Shaping a minibinder for a DUF4440 protein

How does a small protein cover a surface where greasy side chains sit among charged and polar ones? Burying hydrocarbon is favorable, but a polar group stripped of its water needs a new partner. That is the problem at this site on a DUF4440 domain-containing protein from Actinomycetota.

The target sequence: MDDQRALRDLVSAADRHQSDVDEFVALHHRDAVVVNIAGRRVLGRDALRDAMTAALRSPLANVFTRLEVEDIRLVGPDVALVSCAKHVTDERAGGPALPTTGSLTFTAVREPDGWKIALAQTTPVG

The starting minibinder, 78 residues long: SPGYSPELVSLVRRVLERWAERYGLDFNESEIEFVIRQADFAIRRAPEEESEEEKEEVIEQVIFFLLRSGELSWPLKQ

In silico complex, binder last:
């Protein structure tokens, strides 16, 4: 399996499992860092699990994302940069239109069982 | 606070405090500022969004974008 396909599959899995805590967290390196659109960091896969569990108890369960891969670059034999457009959809009725996209950048690292997300950072697109 | 109405800032902080208490979240100042900024932008672009209730709906929509855009990386209060 070539790396381009494997990395696209990683992004597809992140999309598919965005509401399944165990499956989503398993896509991440143990020491992964996630940075939210306002700059807060979640440090480590265990902290990500806790954060995701809490978010899915909130009305957030009705807000979804979709990732579109724009570019994949191997910057070393075991390190890739994956650039995505992130589209956020809100299934609630009513309300004014808000920005629904962001630039999501992954750093992925190769582990024995496949590519893992080591850094995920969303930058606002305004 | 320069640049934002005191009424909007107060409303955003009240909504965020309610969310923090109900869902076990703890928003930091940069997250609060993000919500204030995006809510202000959205309210100025929305016609007839003048009632406090309508402004609360906009603020909640911004909170949803903050939470979901961060890959579910939420500030836990535990």
């Amino acid at each position: 399996m070539d790396d381009q396909r494997a990395l696209r599959d990683l992004v597809s899995a992140a999309d598919r499992h965005q509401s399944d805590v165990d499956e989503f967290v398993a896509l991440h390196h143990r020491d992964a860092v996630v940075v939210n659109i306002a700059g807060r960091r979640v440090l480590g896969r265990d902290a990500l699990r806790d954060a995701m569990t809490a978010a899915l108890r909130s009305p957030l369960a009705n807000v979804f994302t979709r990732l579109e891969v724009e570019d994949i670059r191997l910057v070393g034999p075991d390190v890739a940069l994956v650039s995505c457009a992130k589209h956020v959809t809100d299934e609630r009725a009513g309300g004014p239109a808000l920005p629904t996209t962001g630039s999501l950048t992954f750093t992925a690292v190769r582990e024995p069982d496949g590519w893992k997300i080591a850094l995920a950072q969303t930058t606002p697109v305004g | 606070s320069p640049g934002y109405s005191p009424e909007l800032v107060s409303l955003v902080r009240r909504v965020l405090e309610r969310w923090a208490e109900r869902y076990g979240l703890d928003f930091n100042e940069s997250e609060i500022e993000f919500v204030i900024r995006q809510a202000d932008f959205a309210i100025r672009r929305a016609p007839e969004e003048e009632s406090e209730e309508e402004k609360e709906e906009v603020i909640e929509q911004v909170i949803f974008f903050l939470l979901r855009s961060g890959e579910l990386s939420w500030p836990l209060k535990q």

All structures and binding outcomes here are computed predictions, and none has been measured. Each design is built on the running best, initially the starting binder, and compared with it.

Design 1. Binder F65, in helix 3, rests against target V88, P99 and T100. What is the impact of F65R on binding strength? Result: Predicted strength decreases, so F65 stays. The variant cannot be placed reliably on the target, but a charged arginine probably suits this largely nonpolar patch less well than an aromatic ring.

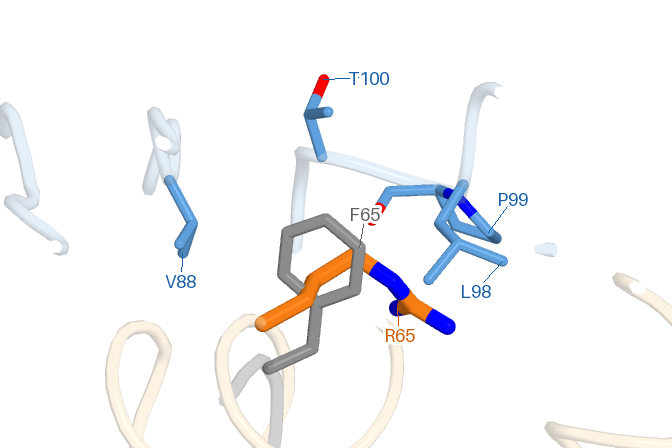
F65R overlaid on the earlier pose near target V88, L98, P99 and T100, with the old side chain gray, the new one orange and target residues blue. The close-ups each come from a single predicted structure, whose polar contacts are dashed; the discussion ignores those that don't recur across predictions.

Design 2. Binder E31, in helix 2, hydrogen bonds to target N36, touches A38 and forms a salt bridge with R40. Does E31D weaken or strengthen the grip? Result: It weakens the predicted grip, and E31 is kept. No dependable pose emerges. Aspartate retains the charge but is one carbon shorter, so reach seems to matter.

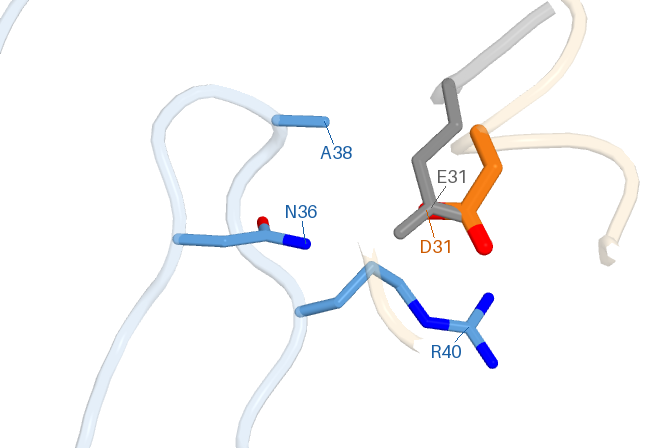
E31D beside target N36, A38 and R40.

Design 3. Binder E71, in the loop after helix 3, touches target V34 and pairs with the charge of target K86. True or false: E71V would cost some binding. Result: True, predicted binding drops, so E71 remains. The new arrangement is uncertain, though valine's inability to form a salt bridge is a plausible cause.

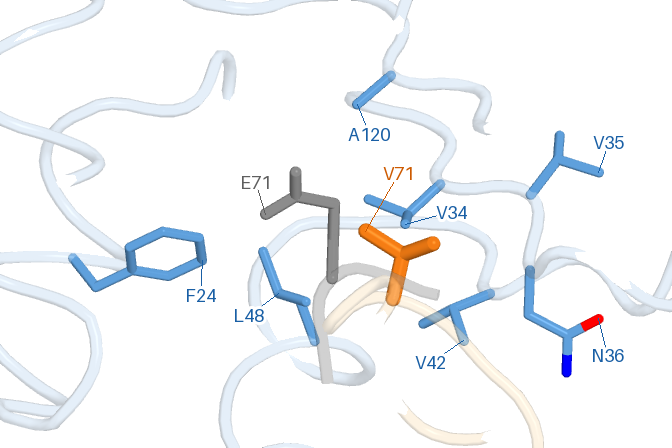
E71V overlaid on the earlier pose, among target residues including F24, V34 and A120.

Design 4. In the binder's tail, W74 lies against target A55 and L60, and L76 against target A51 and A54. Do W74A and L76H together reduce the hold? Result: No, the predicted hold becomes far firmer, and this is the new running best. Binder A74 only grazes target A54, and H76 has no consistent partner. Elsewhere, binder W19 meets target S58, binder L25 meets target A54, and binder R68 gains a hydrogen bond to the backbone of target Q18. Shedding bulk may let the binder settle better, though this design cannot separate the two replacements.

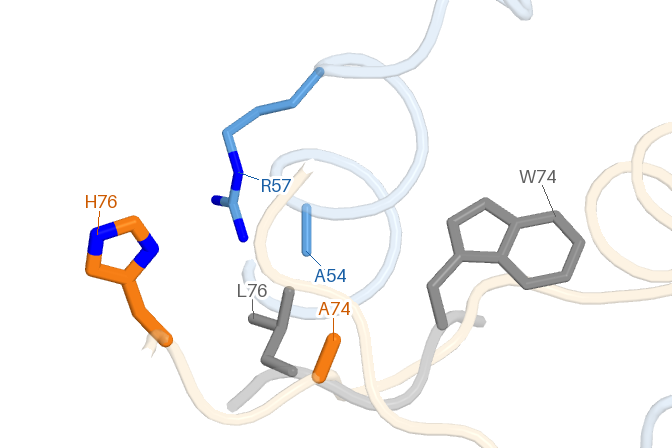
W74A and L76H near target A54 and R57, with the old binder overlaid on the new pose.

Design 5. Binder F34, in helix 2, covers target I37 and A38. Does F34S leave binding better or worse than the running best? Result: Far worse in the prediction, so F34 stays. There is no trustworthy pose to inspect, but a small, polar serine is unlikely to cover this hydrophobic loop.

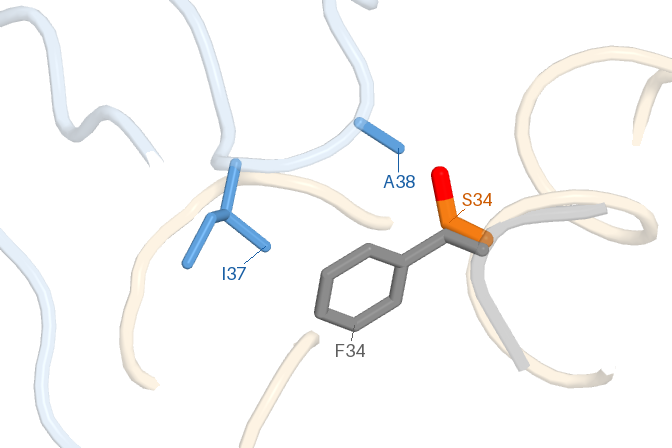
F34S overlaid on the earlier pose beside target I37 and A38.

Design 6. Binder E31 sits against target N36, A38 and R40. What does E31W do to binding strength? Result: Predicted strength falls sharply, and the replacement is dropped. The binder finds no convincing placement. With both aspartate and tryptophan faring worse, the position appears to need glutamate's combination of charge and length.

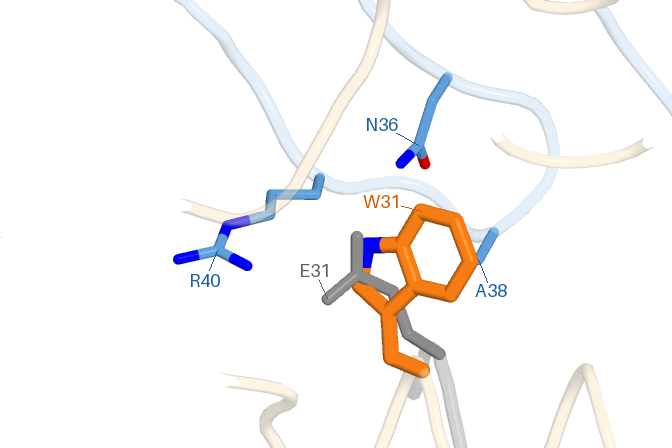
E31W overlaid on the earlier pose beside target N36, A38 and R40.

Design 7. At the end of helix 3, binder R68 hydrogen bonds to the target backbone at Q18, L60 and V63, and binder S69 does so at I37. Just beyond, binder E71 touches target F24, and binder L72 brushes target A51 and M52. Do R68F, S69D, E71F and L72V weaken or strengthen the grip? Result: They greatly weaken the predicted grip, and none is kept. The pose is unresolved. Lost hydrogen bonds are a reasonable suspect, but no single replacement can be blamed.

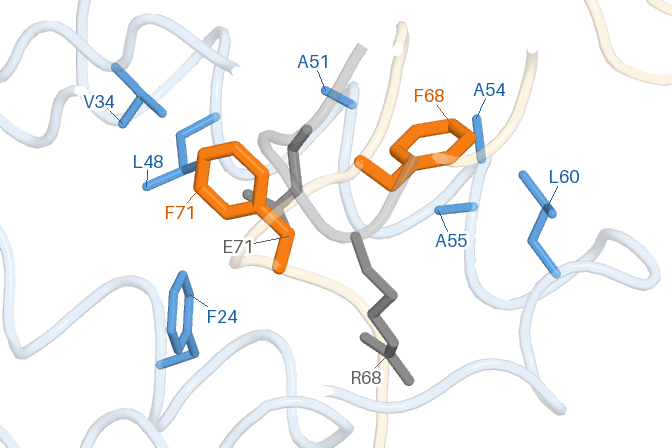
R68F and E71F with target residues including F24, V34, A55 and L60.

Design 8. Binder loop residue L72 only skims target A51 and M52. True or false: L72G would cost some binding. Result: False; predicted binding improves, making this the running best. G72 lightly touches target A51 and A55, while binder S30 loses its hydrogen bond to the backbone of target A38. These contacts do not explain the gain, though glycine may let the loop turn more easily.

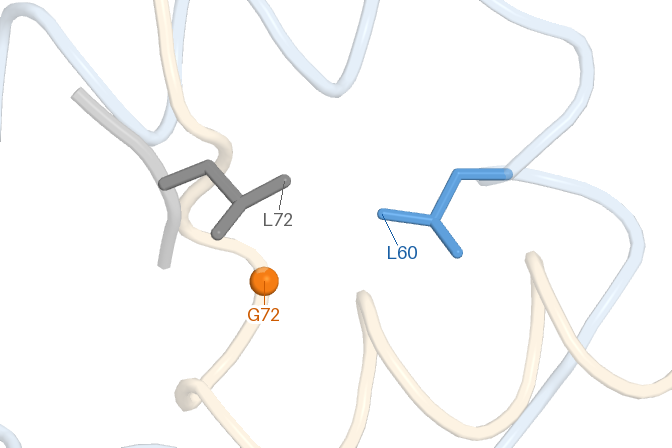
L72G near target L60, with the old binder overlaid on the new pose.

Design 9. Binder H76, in the tail, makes no lasting contact with the target. Does H76L reduce the hold? Result: No, the predicted hold is about the same, and the running best stands. L76 meets target D50 and A51, while binder A74 takes over from binder L25 against target A54. This indifference suggests that W74A drove the gain in design 4.

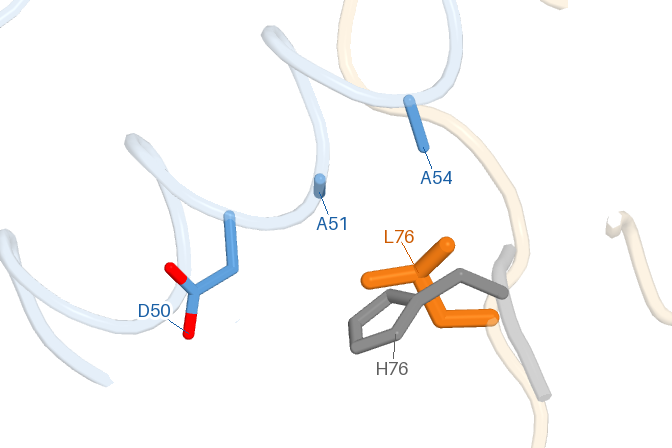
H76L beside target D50, A51 and A54.

Design 10. Binder L25, in the loop after helix 1, leans on target A54. Is binding better or worse with L25I? Result: Neither; predicted binding looks about equal, and L25 stays. Isoleucine just grazes target A54, A55 and S58, so close packing here probably contributes little.

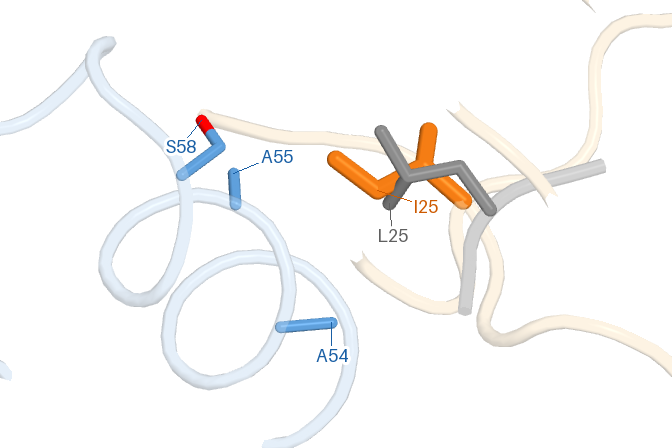
L25I near target A54, A55 and S58.

Design 11. Binder Y23, in helix 1, lies across target R57, S58 and P59. How does Y23S affect binding strength? Result: Predicted strength decreases, so Y23 is retained. S23 offers only a hydrogen bond from its backbone to target R57, which apparently cannot make up for the ring's broad contact.

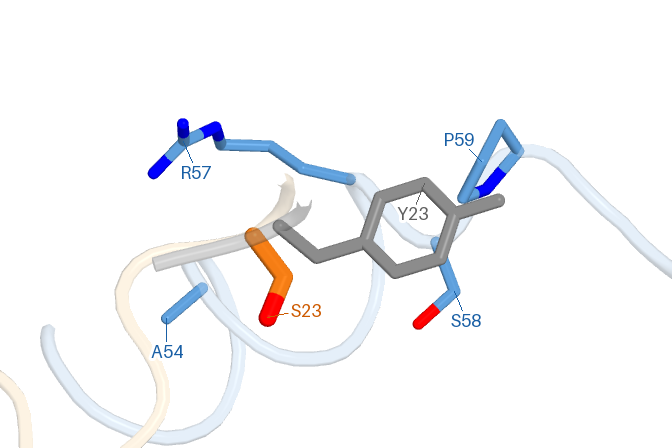
Y23S with target A54, R57, S58 and P59.

Design 12. Neither binder F41, in helix 2, nor binder H76 steadily touches the target. Do F41K and H76L weaken or strengthen the grip? Result: Neither, the predicted grip is essentially unchanged, and the pair is set aside. K41 brushes target G126, and the tail repeats the contacts of design 9. Position 41 seems peripheral enough to tolerate a charge.

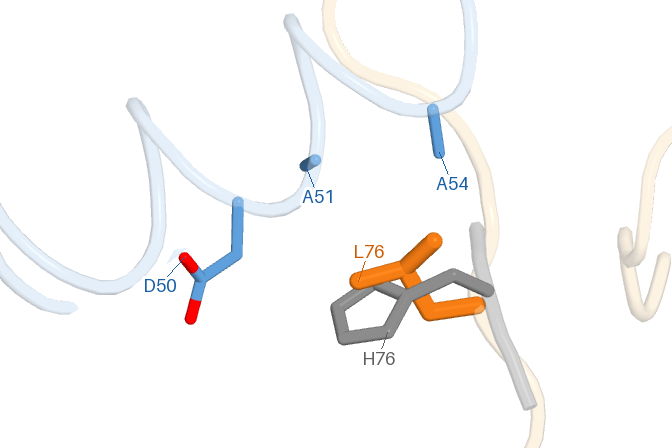
H76L near target D50, A51 and A54.

Design 13. Binder L66, in helix 3, makes only glancing contact with target N36, I37 and A38. True or false: L66F would cost some binding. Result: True, the predicted loss is large, and L66 stays. F66 packs against those same residues, and some contacts appear elsewhere. However, binder R68 loses its packing against target T65 and V88, and binder S69 loses its hydrogen bond to the backbone of target I37. The larger ring may lever the end of the helix out of place.

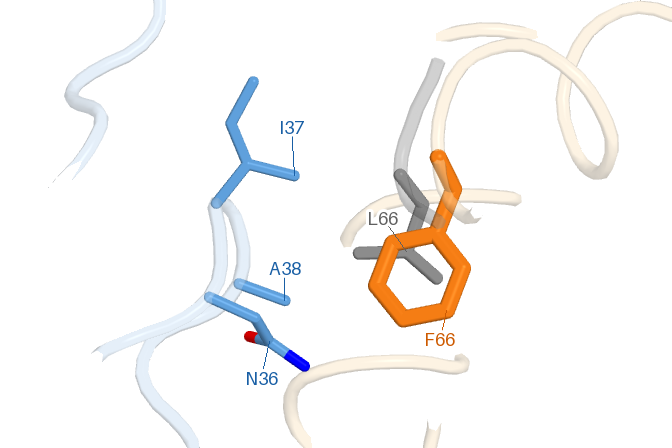
L66F beside target N36, I37 and A38.

Design 14. Binder loop residues E50 and H76 lack steady partners, while binder Q61, in helix 3, touches target L98. Binder R68 lies against target L60, T65 and V88 amid its hydrogen bonds. Do E50L, Q61R, R68K and H76L reduce the hold? Result: No, the predicted hold becomes firmer, and all four enter the running best. R61 keeps the contact with target L98 and adds a hydrogen bond to the backbone of target G94. K68 bonds to target Q18 and the backbone of target V63. L50 grazes target P96, and L76 meets target D50 and A51. The rearranged hydrogen bonds may help, but the credit belongs to the group.

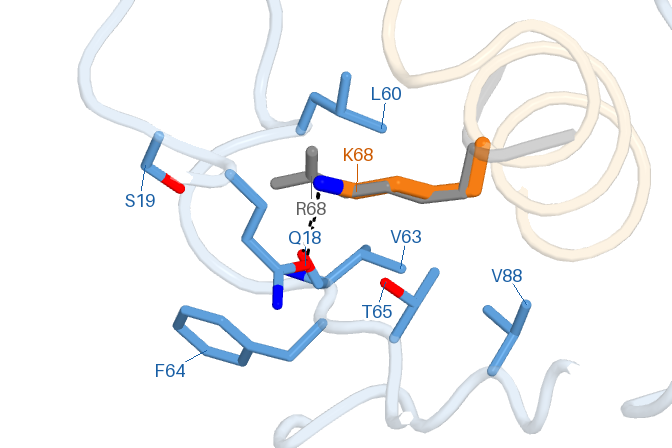
R68K among target residues including Q18, L60, V63, T65 and V88.

Design 15. Binder loop residue N28 scarcely reaches target R40, while binder K68 hydrogen bonds to target Q18 and V63. Do N28D and K68L leave binding better or worse? Result: Worse, as modelled, and neither is kept. D28 gains a salt bridge to target R40. L68 preserves the packing but loses the side-chain hydrogen bonds, and binder E71 loses its salt bridge to target K86. Those losses may outweigh the new charge pair, although neither replacement is tested alone.

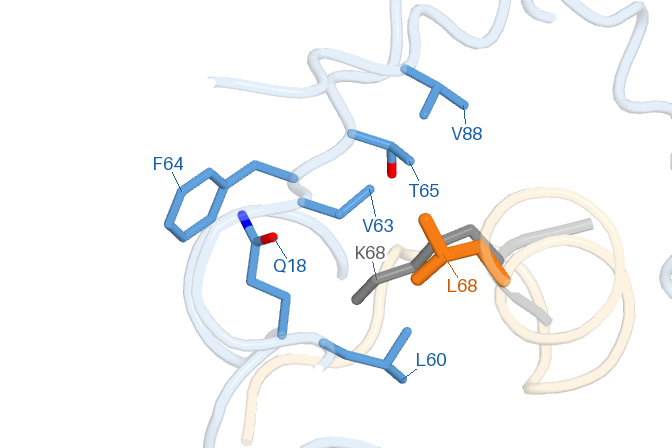
K68L among target residues including Q18, L60, V63, T65 and V88.

Design 16. In the tail, binder A74 touches target A55 and shares a backbone-to-backbone hydrogen bond with target A51. What is the impact of A74I? Result: Predicted binding strength decreases, so A74 remains. I74 packs against target A54 and A55, but the backbone bond disappears, as does the bond from binder K68 to target Q18. Like the original tryptophan, isoleucine may be too bulky to let the tail lie close.

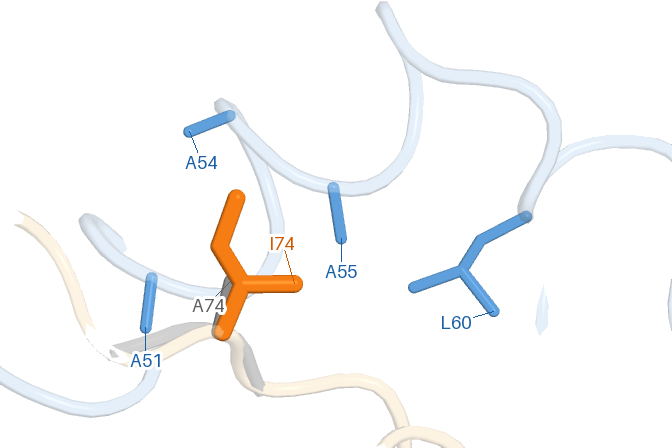
A74I beside target A51, A54, A55 and L60.

The overall best is design 14, which has a confidently modelled interface and is predicted to bind far better than the start. It carries E50L, Q61R, R68K, L72G and W74A, with position 76 back at leucine.

Its sequence: SPGYSPELVSLVRRVLERWAERYGLDFNESEIEFVIRQADFAIRRAPEELSEEEKEEVIERVIFFLLKSGEGSAPLKQ

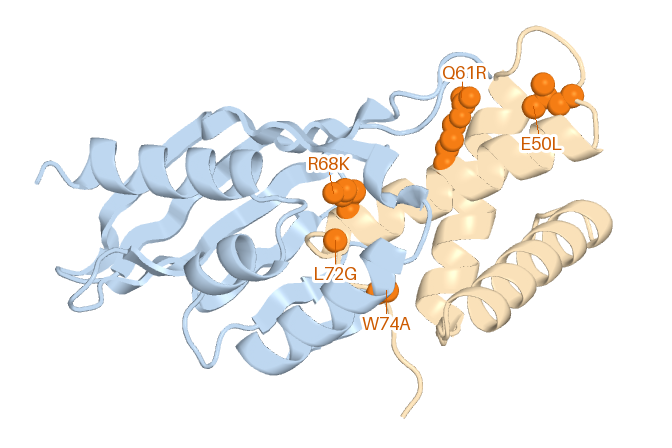
The final complex, with the target pale blue, the binder pale orange and side chains that differ from the start shown as orange spheres.

What does this target want from a binder? The predictions favor aromatic rings on its nonpolar patches: binder Y23 over target P59, binder F34 on target I37, and binder F65 against target V88 and P99. They favor glutamate at binder positions 31 and 71, facing target R40 and K86 respectively. Binder position 68 appears to suit lysine or arginine, whose long stems pack while their tips donate hydrogen bonds. Binder R61 and S69 also bond to the target backbone, though neither is tested alone.

In the binder's tail, the predictions favor small residues, glycine at 72 and alanine at 74, while binder positions 25, 41 and 76 tolerate the replacements tried. They argue against trading the three rings for polar side chains, shortening E31, or adding bulk at 66 or 74, where extra local packing comes with lost hydrogen bonds and weaker predicted binding.